# Fitting a nanobody to a charged surface on an aminotransferase

A protein surface that mixes charged side chains with prolines, glycines and exposed backbone poses a difficult chemical problem. Its polar groups are already satisfied by water, so a binder must replace the hydrogen bonds it displaces while fitting closely over the nonpolar parts. Here that surface belonged to a class IV aminotransferase from Streptomyces albidoflavus, and the binder was a 118-residue nanobody.

Target sequence, possibly a single domain: PRSTLPRPSAASDAYQRPPPHGPLRVRSVVHRRDLPEVKSVGLCPTLRLRRQAQRAGYDDVLFTGPDGDILEGGTWNVGLVRGGEVVWPGGEVLAGTTRQLLRRATDGPTELVGLADLDSVEAVFATNAAVGVRPVTGIDDREFPAAHPSVSRLAEIYQALPGSPL

Starting nanobody: QVQLQESGGGLVQPGGSLRLSCAASGSISLIKIMGWYRQVPGKERELVATINRDGITSFADSARGRFTISRGNAKNTVYLQMNNLKPEDTAVYYCWSFSRIRRGGETWGQGTQVTVSS

The two are predicted to dock like this:
Amino acid sequence: PRSTLPRPSAASDAYQRPPPHGPLRVRSVVHRRDLPEVKSVGLCPTLRLRRQAQRAGYDDVLFTGPDGDILEGGTWNVGLVRGGEVVWPGGEVLAGTTRQLLRRATDGPTELVGLADLDSVEAVFATNAAVGVRPVTGIDDREFPAAHPSVSRLAEIYQALPGSPL
Amino acid sequence: QVQLQESGGGLVQPGGSLRLSCAASGSISLIKIMGWYRQVPGKERELVATINRDGITSFADSARGRFTISRGNAKNTVYLQMNNLKPEDTAVYYCWSFSRIRRGGETWGQGTQVTVSS
């Protein structure tokens, strides 16, 4: 066990055999709805916020509502594990195709989950057609494990779906 | 800082049972989730089971139905009950915890050997 000691070795199942995308550490940003173009993917404000987060040492942004309700990432949907089960944010999100497929395949519930609820969240993941299922190991200064049995099962379901981009 | 100490490993015949224990010490109030991994020599560690602060459990497919995970009264000890053991369950079992601490929230025990052999 010493030659395979914890942090690098434990994370290394995904890391030593790296998938195309590693874990994400994200910064939360309040999403304001007073801009009509918020629903247009790829707009300058989203890219600007991502670059700002990257300059601050994060990989991407996670949008929240004004009260801290978790919504979605810049180019991905977020999922969470609470009580051992995968739950999806229930606010106004742009539900991507991958989220829709995974929810349909697993019948997963939608819930309001806020930043204040993160202490009860066991794991966090990102999903979209480009990434599949990718762990989120940090939101602001809170950390999450890179693996969880519920997320691994979801990733296996994704890889088994017909036409999945693998 | 959290420290983890495993016990309960050993040699057992196929079909037998073992109970692993993991005692946590240090900053245990910050622990968000605990669990067990295992590693067969030459293979990568695999997650076996987790238990959160509320006692809710999750299991890898390989463990589901045969293993249970539980928490002791003080919430600083976690048990893995392994029943109907098979030779493929032979591995070093590691206790694992994840705390709310910024950076370095993950902690591992030193491991305990489980050998299932006739």
């Amino acid at each position: 066990p010493r030659s395979t000691l914890p942090r690098p070795s434990a994370a290394s199942d995904a890391y030593q055999r790296p998938p195309p995308h590693g874990p994400l550490r994200v910064r939360s940003v309040v999403h304001r709805r007073d801009l009509p173009e918020v629903k247009s993917v790829g707009l300058c404000p989203t890219l600007r916020l991502r670059r700002q987060a990257q300059r601050a040492g994060y990989d991407d942004v996670l949008f929240t509502g004004p009260d801290g309700d978790i919504l979605e990432g810049g180019t991905w949907n977020v999922g969470l594990v609470r009580g051992g089960e995968v739950v999806w944010p229930g606010g106004e999100v742009l539900a991507g195709t991958t989220r829709q497929l995974l929810r349909r395949a697993t019948d997963g519930p939608t819930e309001l989950v806020g930043l204040a609820d993160l202490d009860s969240v066991e794991a966090v993941f990102a999903t979209n057609a480009a990434v599949g299922v990718r762990p989120v190991t940090g939101i602001d200064d809170r950390e999450f494990p890179a693996a969880h049995p519920s997320v691994s099962r979801l990733a296996e379901i994704y890889q088994a779906l017909p036409g999945s981009p693998l | 800082q959290v420290q983890l100490q495993e016990s309960g490993g050993g040699l057992v015949q196929p079909g037998g049972s073992l109970r692993l224990s993991c005692a946590a010490s240090g900053s245990i109030s910050l622990i968000k989730i605990m669990g067990w991994y295992r590693q067969v020599p030459g293979k990568e560690r695999e997650l076996v089971a987790t238990i959160n602060r509320d006692g809710i459990t999750s299991f890898a497919d390989s463990a589901r139905g045969r293993f249970t995970i539980s928490r002791g009264n003080a919430k600083n000890t976690v048990y893995l009950q392994m029943n109907n053991l098979k030779p493929e369950d032979t591995a070093v079992y590691y206790c694992w915890s994840f705390s709310r601490i910024r950076r370095g929230g993950e902690t591992w025990g030193q491991g305990t050997q489980v050998t299932v052999s006739s």

Residues are numbered sequentially along each chain, without an antibody numbering scheme. All structures, and all verdicts on whether a mutation helped, harmed or preserved binding, came from computation rather than measurement.

Each candidate was built on and compared with the current lead, initially the starting nanobody. Mutations always refer to the binder.

## F98S

F98S, in CDR3, was computed to be strongly unfavorable. The phenylalanine had lain against target E143, F144 and P145, whereas the serine candidate could not be placed reliably. A small polar side chain probably could not replace the ring's broad nonpolar surface.

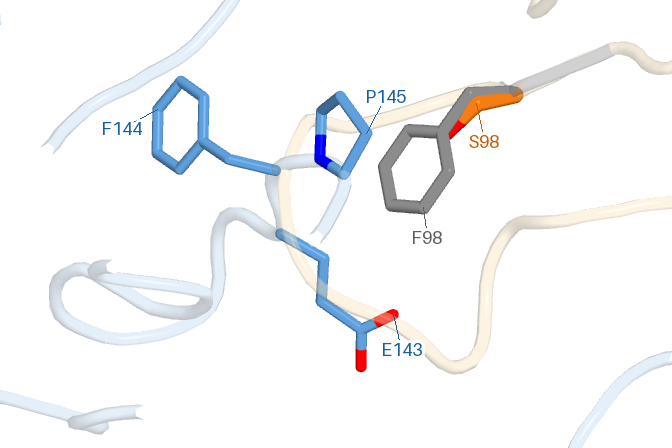
F98S is laid onto the earlier pose near target E143, F144 and P145, with the old side chain gray, the new one orange and target residues blue. Each close-up shows one of several predicted models, with close polar atoms joined by dashes; the text counts only contacts that most of the models share.

## G105E

The CDR3 mutation G105E was computed to be neutral and was not kept. Glycine had only grazed target E143, and glutamate found no lasting partner. The salt bridge from binder R102 to target D141 also disappeared, suggesting that this pairing was dispensable.

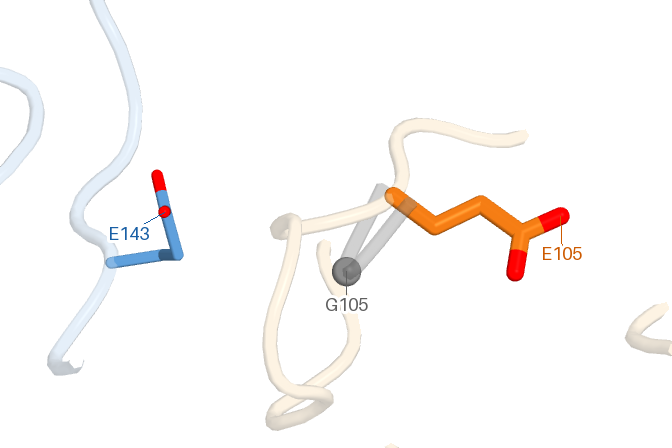
G105E is shown with target E143.

## R102N and G104K

Together, R102N and G104K in CDR3 were computed to be highly unfavorable. R102 had packed and paired with target D141, while G104 had brushed E143. The candidate had no dependable binding geometry. Losing arginine's reach or glycine's flexibility might have mattered, but their effects could not be separated.

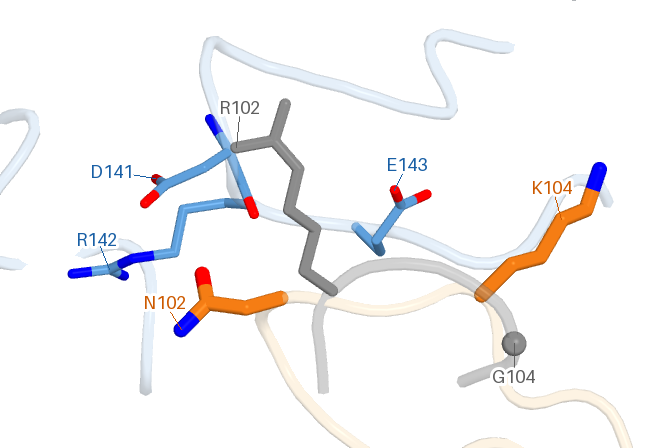
R102N and G104K are shown with target D141, R142 and E143.

## W96F

W96F, at the base of CDR3, was computed to be unfavorable. Tryptophan had rested on target P145, and with phenylalanine the complex became uncertain. Aromatic faces pack well against proline, and the larger indole may have covered it more fully.

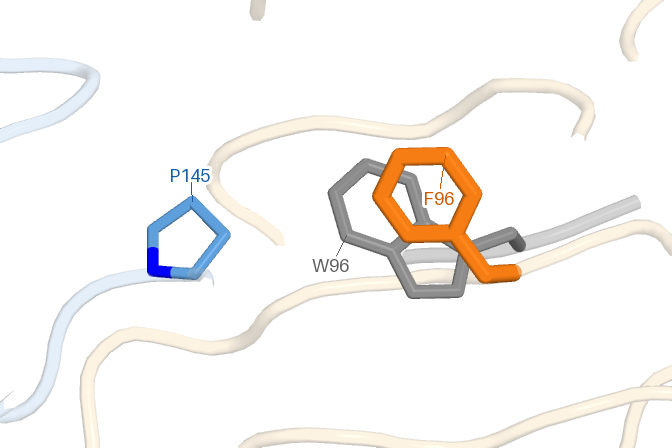
W96F is shown with target P145.

## E106G

Computation judged E106G strongly unfavorable. This CDR3 glutamate had made only glancing contact with target P6, yet glycine left no credible bound arrangement. The contacts did not explain so large an effect, although a third consecutive glycine may have loosened the loop.

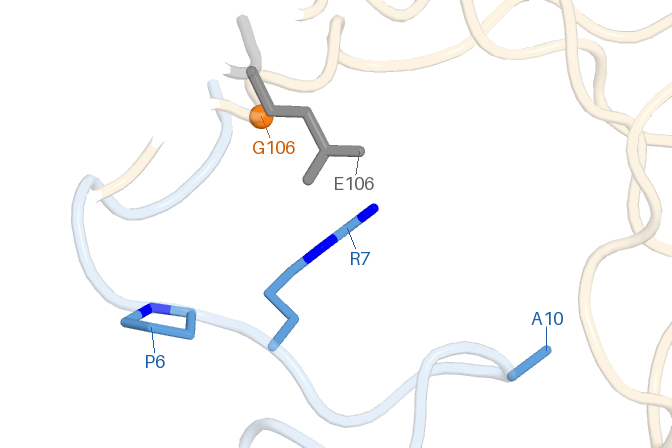
E106G is shown with target P6, R7 and A10.

## R102Y

R102Y was computed to be unfavorable. Tyrosine still packed against target D141 but, being uncharged, could not form arginine's salt bridge. Since G105E had lost that bridge harmlessly, the cost may have reflected a wider preference for a long, flexible, positive side chain beside this acidic stretch.

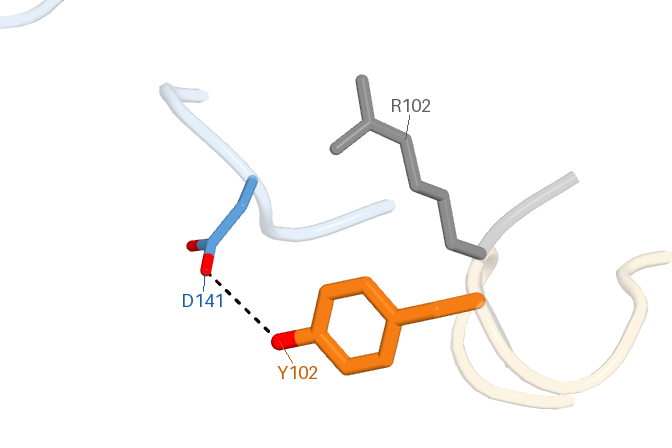
R102Y is shown with target D141, the old binder laid onto the new pose.

## S58A

S58A, in CDR2, was computed to be favorable and became the current lead. Both residues packed against target P149, and the nanobody shifted its position on the target. A methyl group plausibly suited the nonpolar proline ring better than a hydroxyl did, though the repositioning may also have contributed.

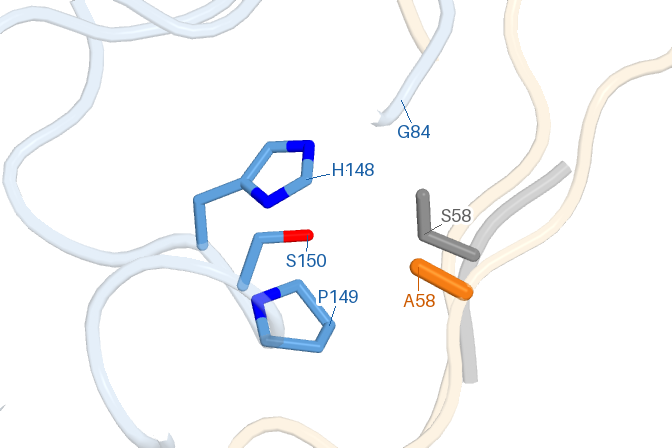
S58A is shown with target G84, H148, P149 and S150.

## I33L and R100N

Adding I33L in CDR1 and R100N in CDR3 was computed to be favorable, and both joined S58A in the current lead. Leucine packed on target E122, as isoleucine had. R100 had lain against target D119, whereas asparagine only skimmed D119 and R142. A shorter, neutral residue may have fitted better between these opposite charges, but neither mutation was tested alone.

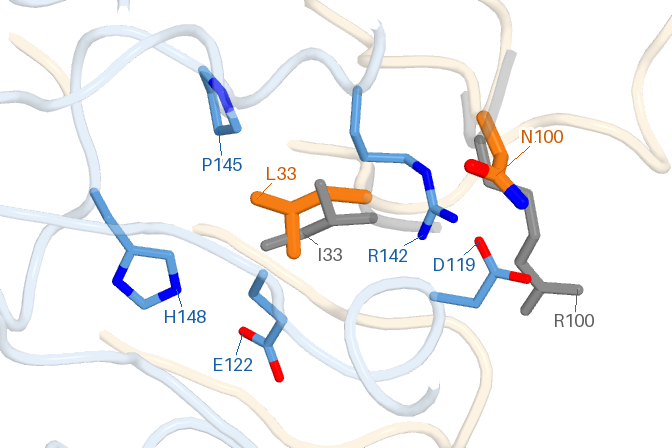
I33L and R100N are shown with target D119, E122, R142, P145 and H148.

## L33I and F59L

The reversion L33I, combined with F59L in CDR2, was computed to make little difference, so the current lead stood. Position 33 still packed on target E122, and position 59 remained at the fringe of P149. Either aliphatic isomer seemed acceptable at 33. This hinted that R100N had supplied the earlier gain, although F59L could have masked a loss.

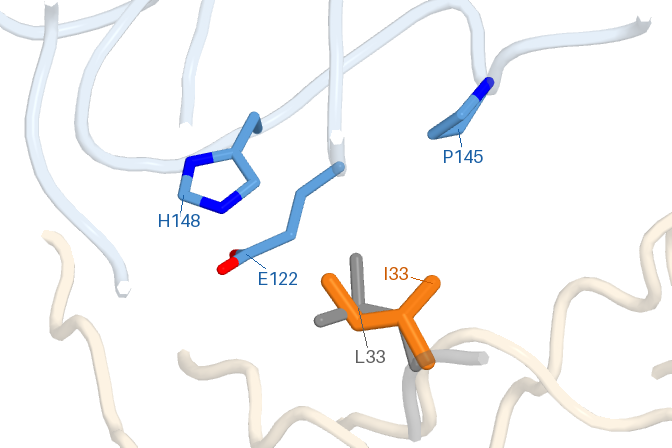
L33I is shown with target E122, P145 and H148.

## K32V and I101Y

The pair K32V in CDR1 and I101Y in CDR3 was computed to be unfavorable. Lysine had hydrogen-bonded to the backbone of target V121, while valine merely brushed D119. I101 had grazed target E143, and tyrosine instead packed against and hydrogen-bonded to D119. Binder N100 also gained hydrogen bonds to the backbone of target L118 and E143.

New hydrogen bonds therefore did not guarantee improvement. The lost lysine contact may have outweighed them, but the tyrosine could also have been responsible.

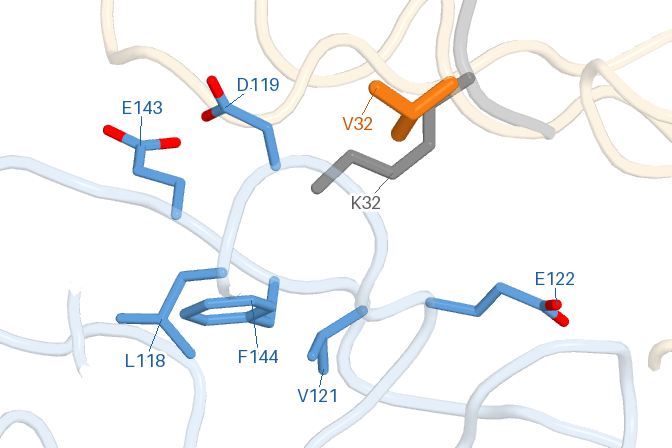
K32V is shown with target L118, D119, V121, E122, E143 and F144.

## R103H

R103H, in CDR3, was computed to be neutral and was not carried forward. Arginine had made a backbone hydrogen bond with target E143 but sat near the like charge of target R25. Histidine only grazed E143, and the bridge from binder R102 to target D141 was lost. Relief of repulsion may have offset these losses.

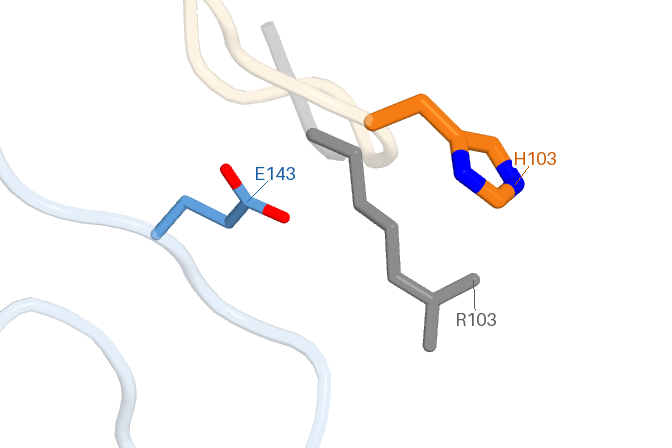
R103H is shown with target E143.

## K32Y and A58F

Combining K32Y with A58F was computed to be severely unfavorable. The current lead had used K32 to bond to the target V121 backbone and A58 to pack on P149, but the candidate yielded no trustworthy complex. Either ring could have crowded a site suited to a slimmer residue, and blame could not be assigned.

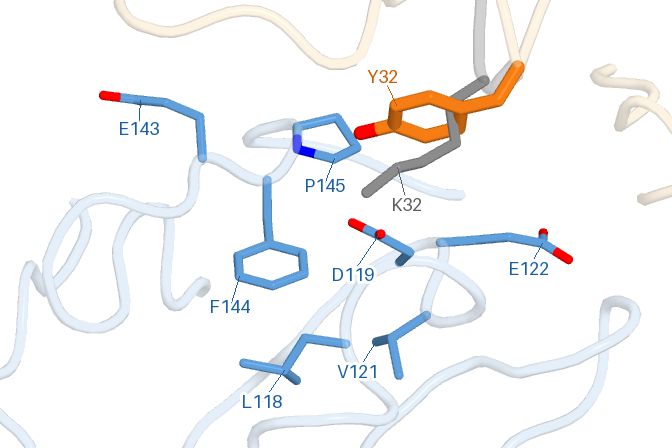
K32Y is laid onto the earlier pose near target L118, D119, V121, E122, E143, F144 and P145.

## F98L

F98L was computed to be strongly unfavorable. Leucine kept none of phenylalanine's steady packing on target E143, F144 and P145. The nanobody moved, separating its T50 from target P149 and its R102 from D141. Taken with F98S, this suggested that hydrophobicity alone was insufficient and that the ring's size and flatness mattered.

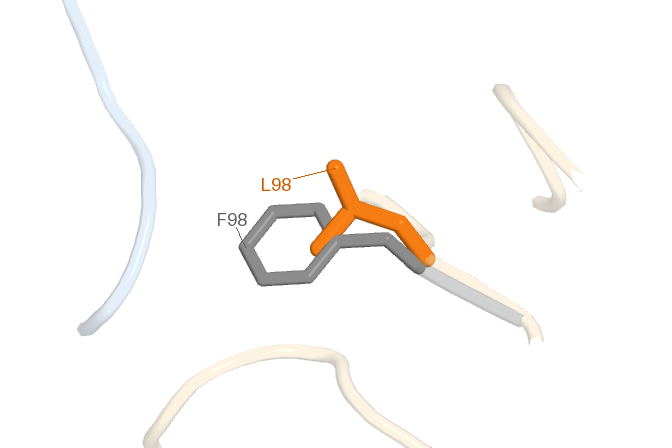
F98L is shown with the old binder laid onto the new pose and no target residue close enough to draw.

## N52E

For N52E, in CDR2, the computed effect was highly unfavorable. Asparagine had packed against and hydrogen-bonded to target E122, while the glutamate candidate had no well-defined position. Replacing an amide donor with a carboxylate probably both removed the bond and brought negative charges together.

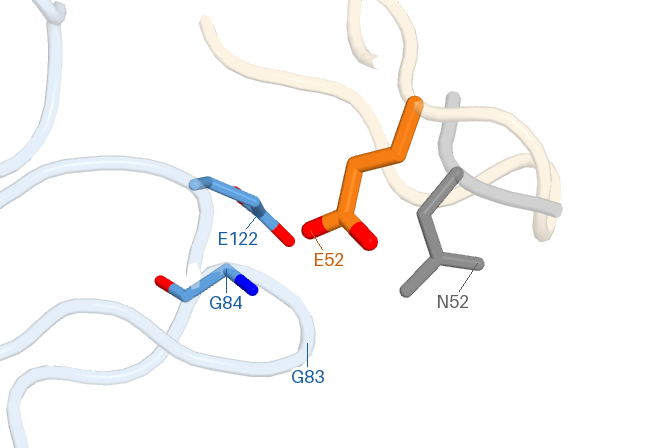
N52E is shown with target G83, G84 and E122.

## I56H

I56H, in CDR2, was computed to be favorable and became the current lead. Both side chains packed on target G83, where a flat, polar imidazole may have better suited the exposed backbone. Contacts also changed in CDR3: binder N100 hydrogen-bonded to the backbone of target E143, and binder R102 left D141 for E143, despite approaching the positive R25. The gain may thus have been partly indirect.

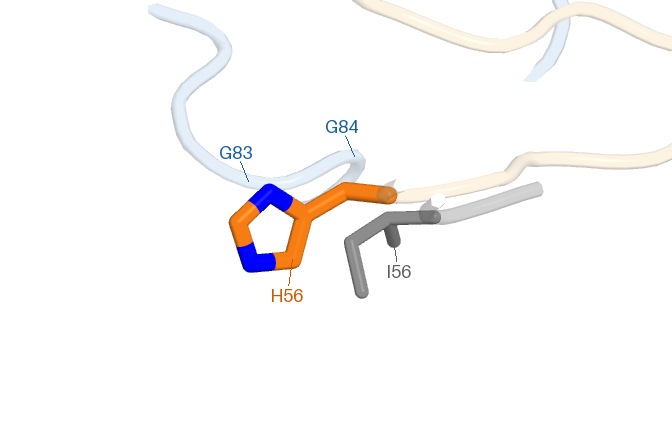
I56H is shown with target G83 and G84.

## The resulting design

The best design carried I33L, I56H, S58A and R100N. It was computed to be far more favorable than the starting nanobody, with a confidently predicted interface.

Final sequence: QVQLQESGGGLVQPGGSLRLSCAASGSISLIKLMGWYRQVPGKERELVATINRDGHTAFADSARGRFTISRGNAKNTVYLQMNNLKPEDTAVYYCWSFSNIRRGGETWGQGTQVTVSS

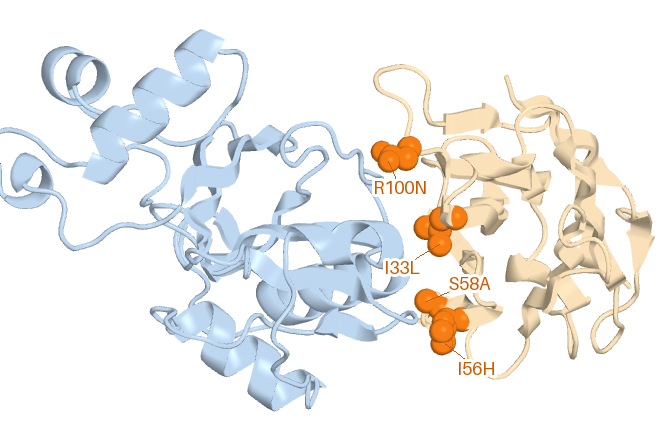
The whole final complex is shown with the target pale blue, the binder pale orange and side chains that differ from the start as orange spheres.

## What this target wants from a binder

The predictions favored large aromatic residues over target E143 to P145, with binder F98 spanning that stretch and W96 resting on P145. Around target P149, they favored a small nonpolar residue at binder position 58, alongside L47 and T50. Target E122 was best served by the neutral donor N52, with leucine or isoleucine at 33.

Exposed target backbone supplied further contacts in the final model, where binder K32 bonded to V121 and E143, N100 bonded to E143, and H56 lay against G83. Arginine was preferred at binder position 102, although its acidic partner could vary. Positions 103 and 105 tolerated the mutations tried.

The predictions argued against shrinking the binder's aromatics at 96 or 98, placing an acid opposite target E122, or putting glycine at binder position 106. Replacing K32, or adding bulk at 58 or 104, also looked risky, though that evidence came only from paired mutations.